# Tuning a minibinder against a class I SAM-dependent methyltransferase

The starting design is a 93-residue minibinder that lays its first strand alongside a strand of its target, a class I SAM-dependent methyltransferase (possibly just one domain). Beside this pairing, the binder's second helix rests against a target helix.

Target sequence: MTLLTETSLEPFIALLKAQGRHAVLDVCCGPGDDGLRFVQAGIHYTGVDPFDGNVRYAMARRLSVSVAEPSRLPFAANTFPAVWAVQSLEGLTADQAEDVMRELERVAEPGAPIAVVLP

Starting binder sequence: SLYPFEIIYHGKDGKPEADVYPSEPYESEEELEEKLRKHWAEIDIDFLKFMRRLFRRFLNNYTLSEENRKLIEINIKVLDKVIEEKEKELAAQ

All structures and effects on binding described here are computed, and none has been tested experimentally. Each candidate carries one or two substitutions in the binder and is compared with the incumbent, the best design up to that point.

## The binder's helices

The first candidate, p.Phe47Ile, gives a large predicted loss. Binder Phe47, in the second helix, lies against target Leu92, Thr93, Ala94, Ala97 and Pro119. Isoleucine no longer reaches Leu92 or Ala97, and binder Phe50 and Leu54 lose touch with target Met101. A broad ring probably covers this patch better than a short, branched side chain.

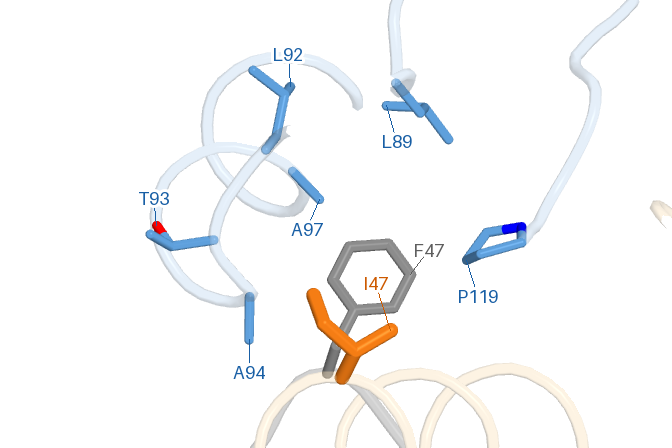
The site of p.Phe47Ile with target Leu92, Ala97 and Pro119, showing the old side chain in gray, the new one in orange and target residues in blue. These views use one predicted model apiece and draw its polar contacts as dashes; only those that persist from model to model count as bonds in the text.

The calculation strongly disfavors p.Arg53Leu + p.Arg57Ala. These arginines on the second helix form salt bridges with target Glu98 and Glu105, respectively. With both replaced, the binder cannot be placed reliably. Charge pairing plausibly helps position the helix, though the two contributions cannot be separated.

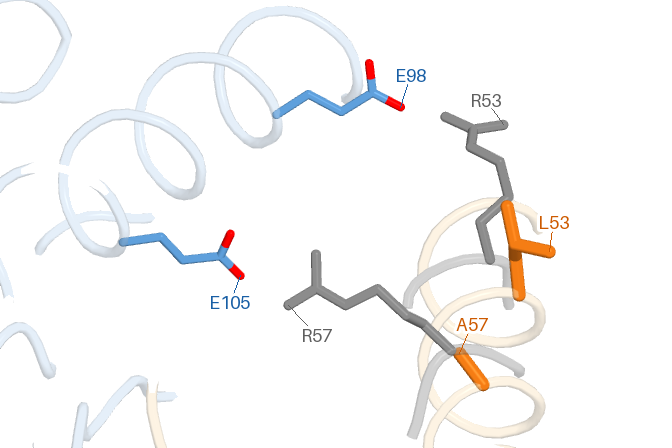
The substitutions p.Arg53Leu + p.Arg57Ala with target Glu98 and Glu105.

With p.Asn75Gly, predicted affinity is higher, and this candidate becomes the incumbent. Position 75 lies in the third helix, where neither residue makes lasting contact with the target. Elsewhere, binder Ile43 and Met51 settle against target Pro119, while Met51 leaves target Leu118. The effect seems indirect, and the contacts offer no clear cause.

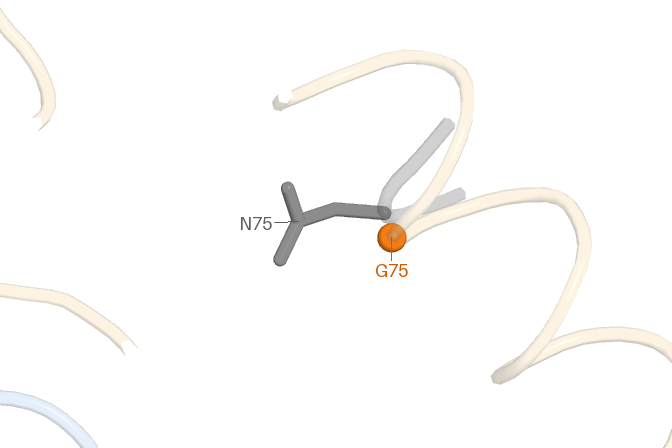
The site of p.Asn75Gly, with no target residue near enough to draw.

## The paired strand and its neighbors

Next, p.Gly11Lys brings a predicted gain and is carried forward. Near the end of the first strand, binder Gly11 shares a backbone hydrogen bond with target Ala112. Lysine pairs with target Gly111 instead, rests against it, and adds a backbone hydrogen bond to target Gln19. Although neighboring binder His10 and Lys12 give up hydrogen bonds, replacing flexible glycine may steady the strand in a better arrangement.

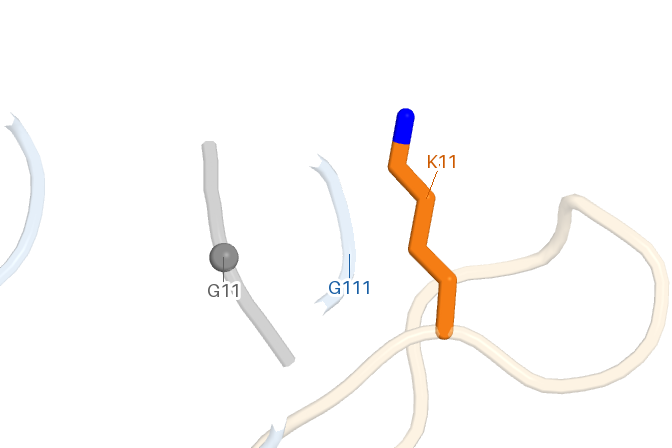
The substitution p.Gly11Lys near target Gly111, with the old binder superimposed on the new pose.

Predicted affinity is lower for p.Tyr21Lys. From the second strand, binder Tyr21 covers target Ser8 and Pro11, whereas lysine only grazes Pro11. Binder Glu6 also loses contacts with target Thr7 and the Ser8 backbone. A flat ring likely suits the proline surface better than a flexible, charged chain.

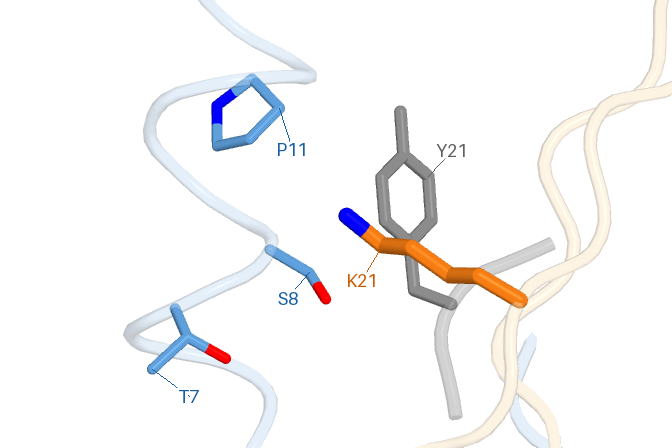
The site of p.Tyr21Lys with target Thr7, Ser8 and Pro11.

The pair p.Phe5Tyr + p.Asp13Ala is disfavored by the calculation. Tyrosine keeps the first strand's backbone hydrogen bond from position 5 to target Leu118, and loop position 13 has no persistent target contact before or after. The contacts leave this result unexplained.

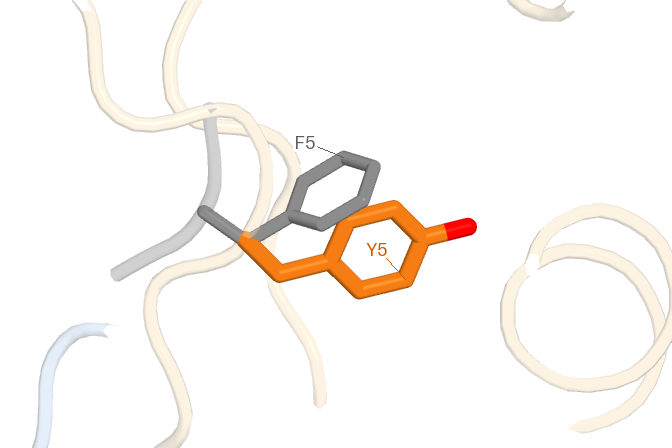
The substitution p.Phe5Tyr, with no target residue close enough to show.

A large predicted loss follows p.Phe5Ile + p.Tyr9Phe. Both first-strand positions retain their backbone pairing. Removing the hydroxyl of binder Tyr9, however, ends its hydrogen bond to target Glu105; the phenylalanine ring still touches target Met101 and Ile114 and now meets Val116. The missing polar bond is a reasonable suspect, but the isoleucine may also contribute.

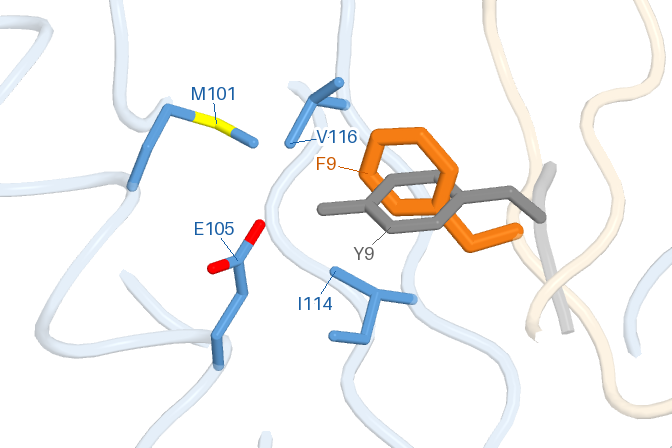
The substitution p.Tyr9Phe among target Met101, Glu105, Ile114 and Val116.

The calculation favors p.Glu6Asn + p.Glu17Tyr, making this the new incumbent. In the first strand, binder Glu6 hydrogen-bonds to target Thr7 and Ser8. The shorter, neutral asparagine stays against target Ser8 and Val117 without reproducing that network, and binder Tyr9 loses contact with target Met101. Position 17, in the second strand, has no regular target partner in either form. Nothing here explains the gain or assigns it to one substitution.

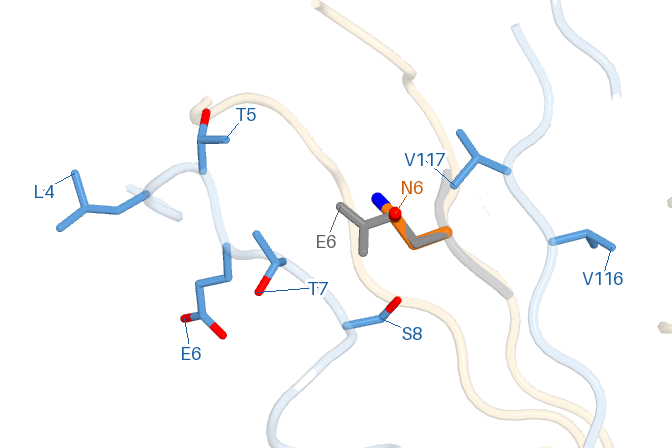
The substitution p.Glu6Asn near target Thr7, Ser8 and Val117.

## Around the target's C-terminal residues

Predicted affinity is essentially unchanged by p.Phe55Leu, so the incumbent stays. On the second helix, leucine meets target Leu118 just as phenylalanine does, while binder Met51 also reaches Leu118 and binder Phe50 picks up target Leu89. This hydrophobic contact apparently does not require a ring.

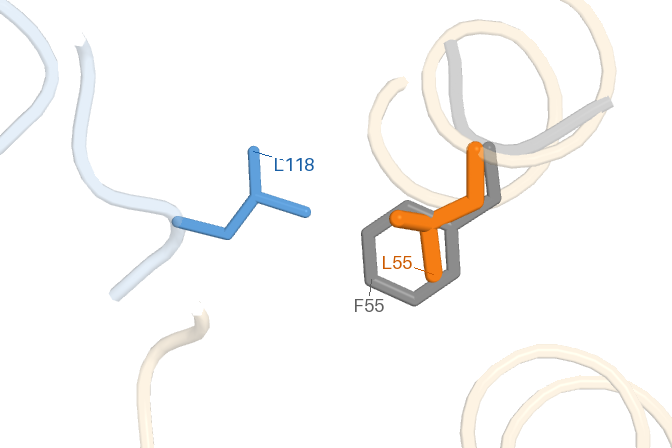
The site of p.Phe55Leu beside target Leu118.

For p.Pro4Leu + p.Glu27Pro, the result is a predicted gain, and both substitutions are kept. In the loop before the first strand, binder Pro4 touches target Pro119, and leucine extends that contact to target Val117. Binder Glu27 only brushes target Met1, a contact that proline does not maintain. Proline can stiffen a loop, so the benefit could come from within the binder, from the added contact, or from both.

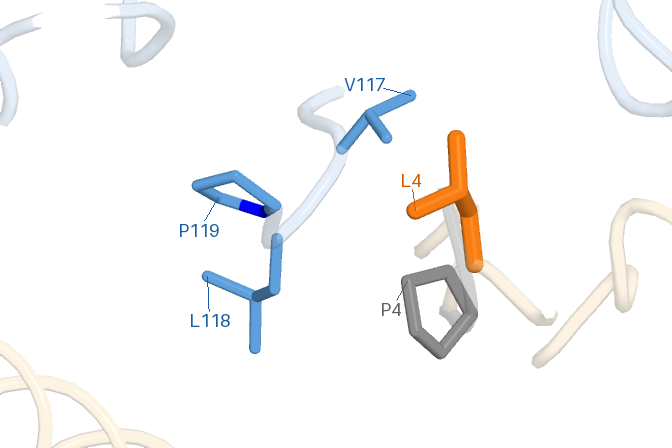
The substitution p.Pro4Leu with target Val117, Leu118 and Pro119.

## Along the strand pairing

The candidate p.His10Phe + p.Arg57Asn has much lower predicted affinity. Binder His10, in the first strand, lies against target Leu15 and Pro113 and hydrogen-bonds to target Gln19. Phenylalanine preserves the packing but cannot make that bond. On the second helix, asparagine gives up the salt bridge to target Glu105. Either missing polar interaction could be responsible.

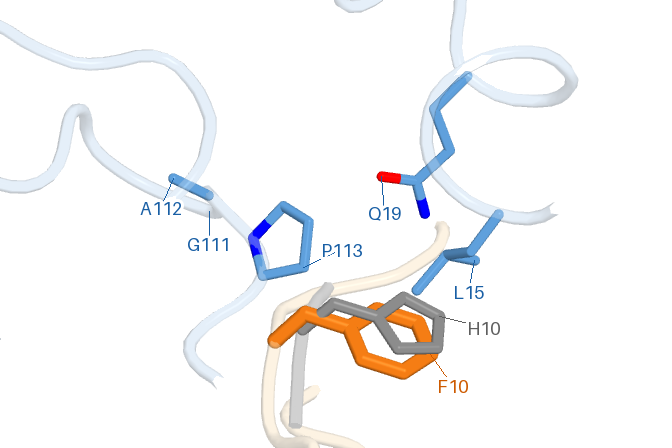
The substitution p.His10Phe among target Leu15, Gln19 and Pro113.

On its own, p.His10Met is strongly disfavored by the calculation. Methionine retains target Pro113 but loses target Leu15 and Gln19, and neighboring binder Lys11 loses its backbone hydrogen bonds to target Gln19 and Gly111. Histidine offers both a compact ring and hydrogen bonding, a combination neither replacement supplies, and this may secure the end of the strand.

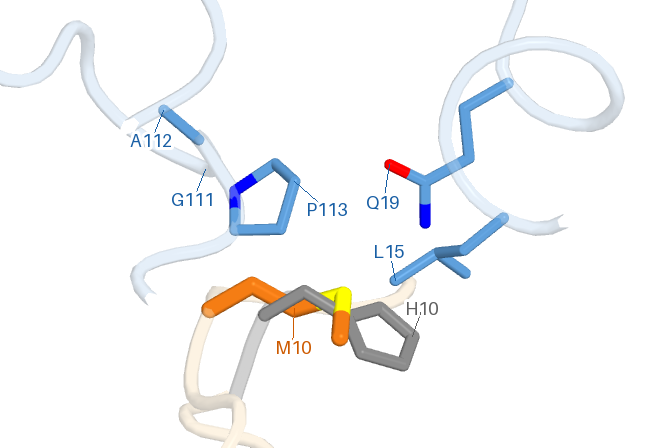
The site of p.His10Met with target Leu15, Gln19, Gly111 and Pro113.

With p.Phe5Leu + p.Ile8Leu comes a large predicted loss. Position 5 keeps its backbone bond to target Leu118. Binder Ile8 sits against target Ser8, Pro11 and Phe12, whereas leucine trades the first two for target Leu15. Binder Asn6 and Tyr21 also lose contacts nearby. Isoleucine's branching near the backbone suits strands and may fit this surface better, though its role is not isolated.

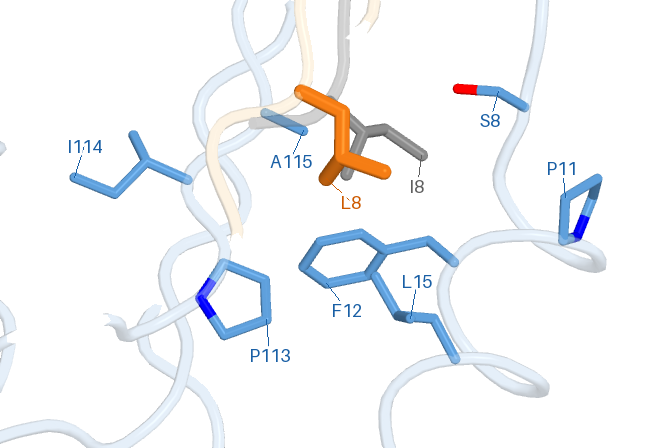
The substitution p.Ile8Leu near target Ser8, Pro11, Phe12 and Leu15.

Predicted affinity falls sharply with p.Phe5Leu + p.Ile7Lys. The binder changes position, and its backbone bonds from residue 5 to target Leu118 and from residue 7 to target Val116 disappear. Leu5 now leans on target Val116 and Val117, while Lys7 finds no lasting partner. Because Leu5 keeps its pairing in the previous candidate, a charge entering this hydrophobic stretch is the likelier cause of the disruption.

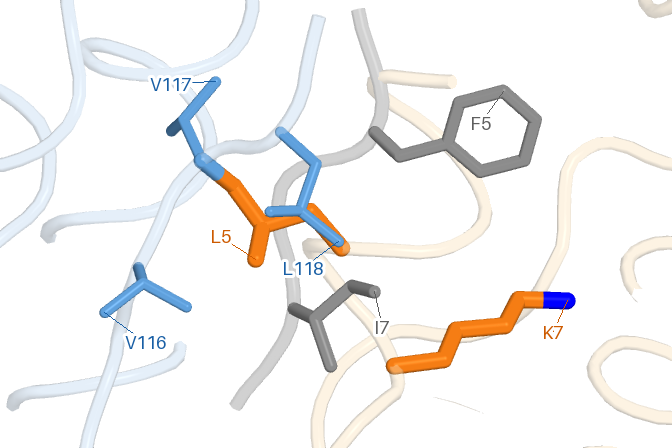
The substitutions p.Phe5Leu + p.Ile7Lys along target Val116, Val117 and Leu118.

The calculation is indifferent to p.Lys11Arg, and the incumbent keeps lysine. Arginine makes the same backbone hydrogen bonds to target Gln19 and Gly111 and also rests against Gly111. That fits a position working mainly through its backbone, where either long, basic side chain serves.

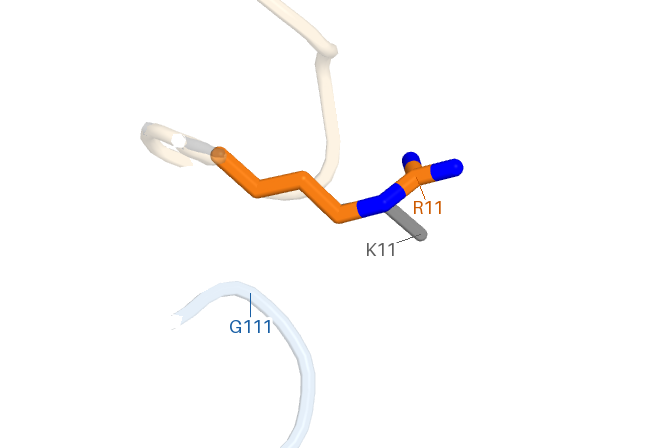
The site of p.Lys11Arg next to target Gly111.

## The hydrophobic center and its rim

The combination p.Phe50Leu + p.Phe55Ala produces a large predicted loss. On the second helix, binder Phe50 spans target Ala97, Glu98 and Met101; leucine gains target Ala94 but loses Met101. Alanine at 55 falls short of target Leu118. The binder also moves, breaking the hydrogen bond from its Trp40 to the backbone of target Pro119. Shrinking both side chains probably leaves this face underfilled, with each one's share unknown.

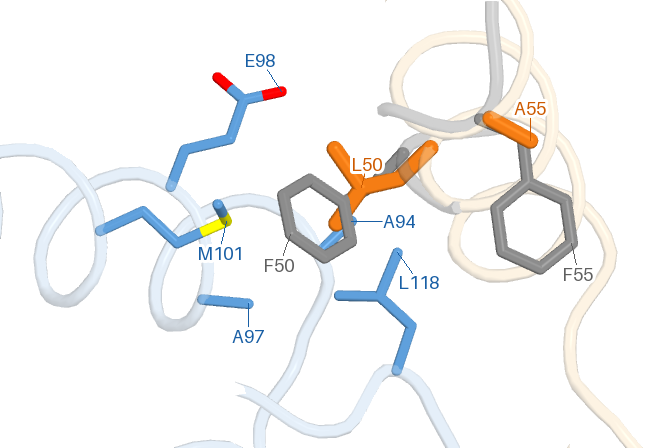
The substitutions p.Phe50Leu + p.Phe55Ala with target Ala97, Glu98, Met101 and Leu118.

Predicted affinity is far lower with p.Ile7His + p.Tyr9Gln. Binder Ile7 pairs with target Val116, while binder Tyr9 pairs with target Ile114 and hydrogen-bonds to target Glu105. Histidine only skims target Ser8, Ala115 and Val116, and glutamine holds no consistent contact. The binder is displaced, and even its Phe5 separates from the target Leu118 backbone. Together, these more polar side chains seem unable to support the strand pairing.

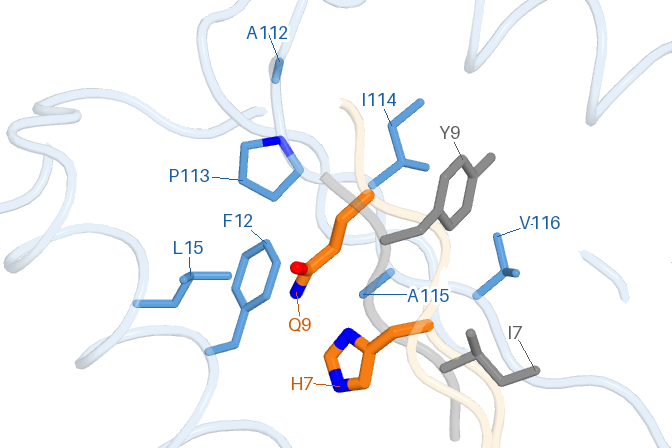
The substitutions p.Ile7His + p.Tyr9Gln near target Ile114, Ala115 and Val116.

There is no appreciable predicted change with p.Leu4Ser, which is not adopted. Serine in this loop keeps target Pro119 but loses target Val117, while binder Trp40 and Ile43 gain contact with Pro119. A large hydrophobic residue seems optional here, which casts doubt on the Val117 contact as the source of the earlier gain from p.Pro4Leu + p.Glu27Pro.

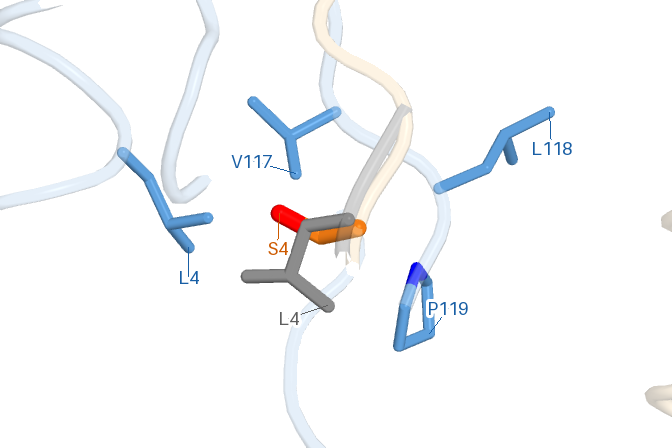
The site of p.Leu4Ser with target Val117 and Pro119.

The substitution p.Phe55Tyr leaves predicted affinity about level, and the incumbent stands. Tyrosine contacts target Leu118 from the second helix as phenylalanine and leucine do. The added hydroxyl appears tolerated without finding a target partner.

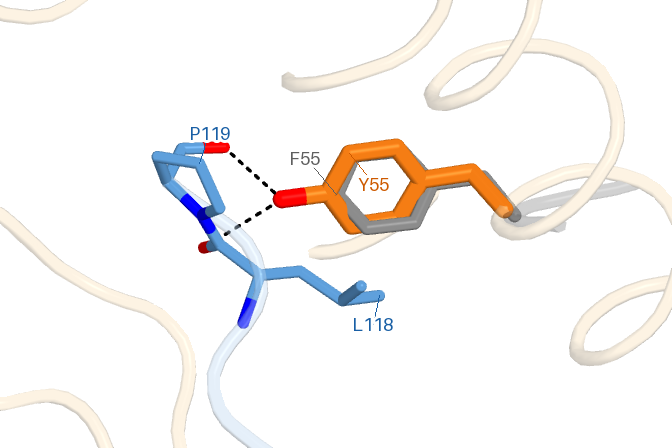
The site of p.Phe55Tyr near target Leu118 and Pro119.

## The assembled interface

The best design overall carries p.Pro4Leu + p.Glu6Asn + p.Gly11Lys + p.Glu17Tyr + p.Glu27Pro + p.Asn75Gly. The calculation strongly favors it over the starting design and models its interface with confidence.

Final binder sequence: SLYLFNIIYHKKDGKPYADVYPSEPYPSEEELEEKLRKHWAEIDIDFLKFMRRLFRRFLNNYTLSEENRKLIEIGIKVLDKVIEEKEKELAAQ

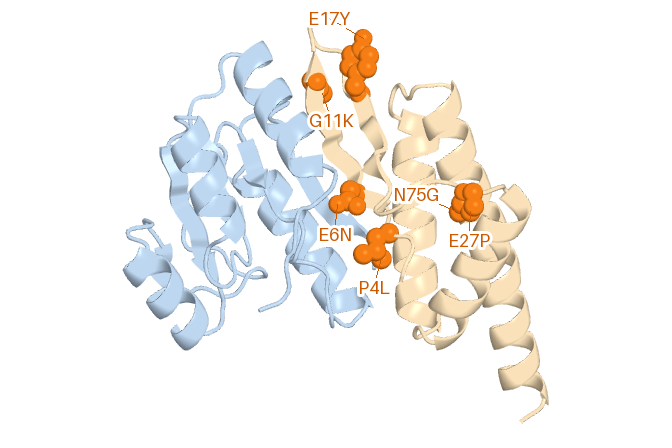
The whole final complex, with the target in pale blue, the binder in pale orange and side chains that differ from the start as orange spheres.

Against this target, the predictions favor a strand whose backbone pairs through binder positions 5, 7, 9 and 11 with target Leu118, Val116, Ile114 and Gly111. The clearest side-chain preferences are histidine at binder position 10, against target Leu15 and Gln19, and lysine or arginine over glycine at 11. Paired substitutions suggest, less firmly, keeping binder Phe5, Ile7 and Ile8, along with Tyr9 and its hydroxyl for target Glu105.

Beside the strand, the predictions favor aromatic rings at binder position 21, over target Pro11, and at 47, across target Leu92, Ala97 and Pro119. Again on evidence from pairs, they favor binder Phe50 against target Met101 and binder arginines at 53 and 57 facing target Glu98 and Glu105. Binder position 55 accepts phenylalanine, leucine or tyrosine against target Leu118, and position 4 takes leucine or serine.

The changes to avoid, by these predictions, are shrinking the helix's central aromatic residues, putting charged or polar side chains at binder position 7, and removing the partners of the target's Gln19, Glu98 and Glu105. Positions away from the interface also deserve attention, since binder Gly75 brings a predicted gain without any lasting target contact.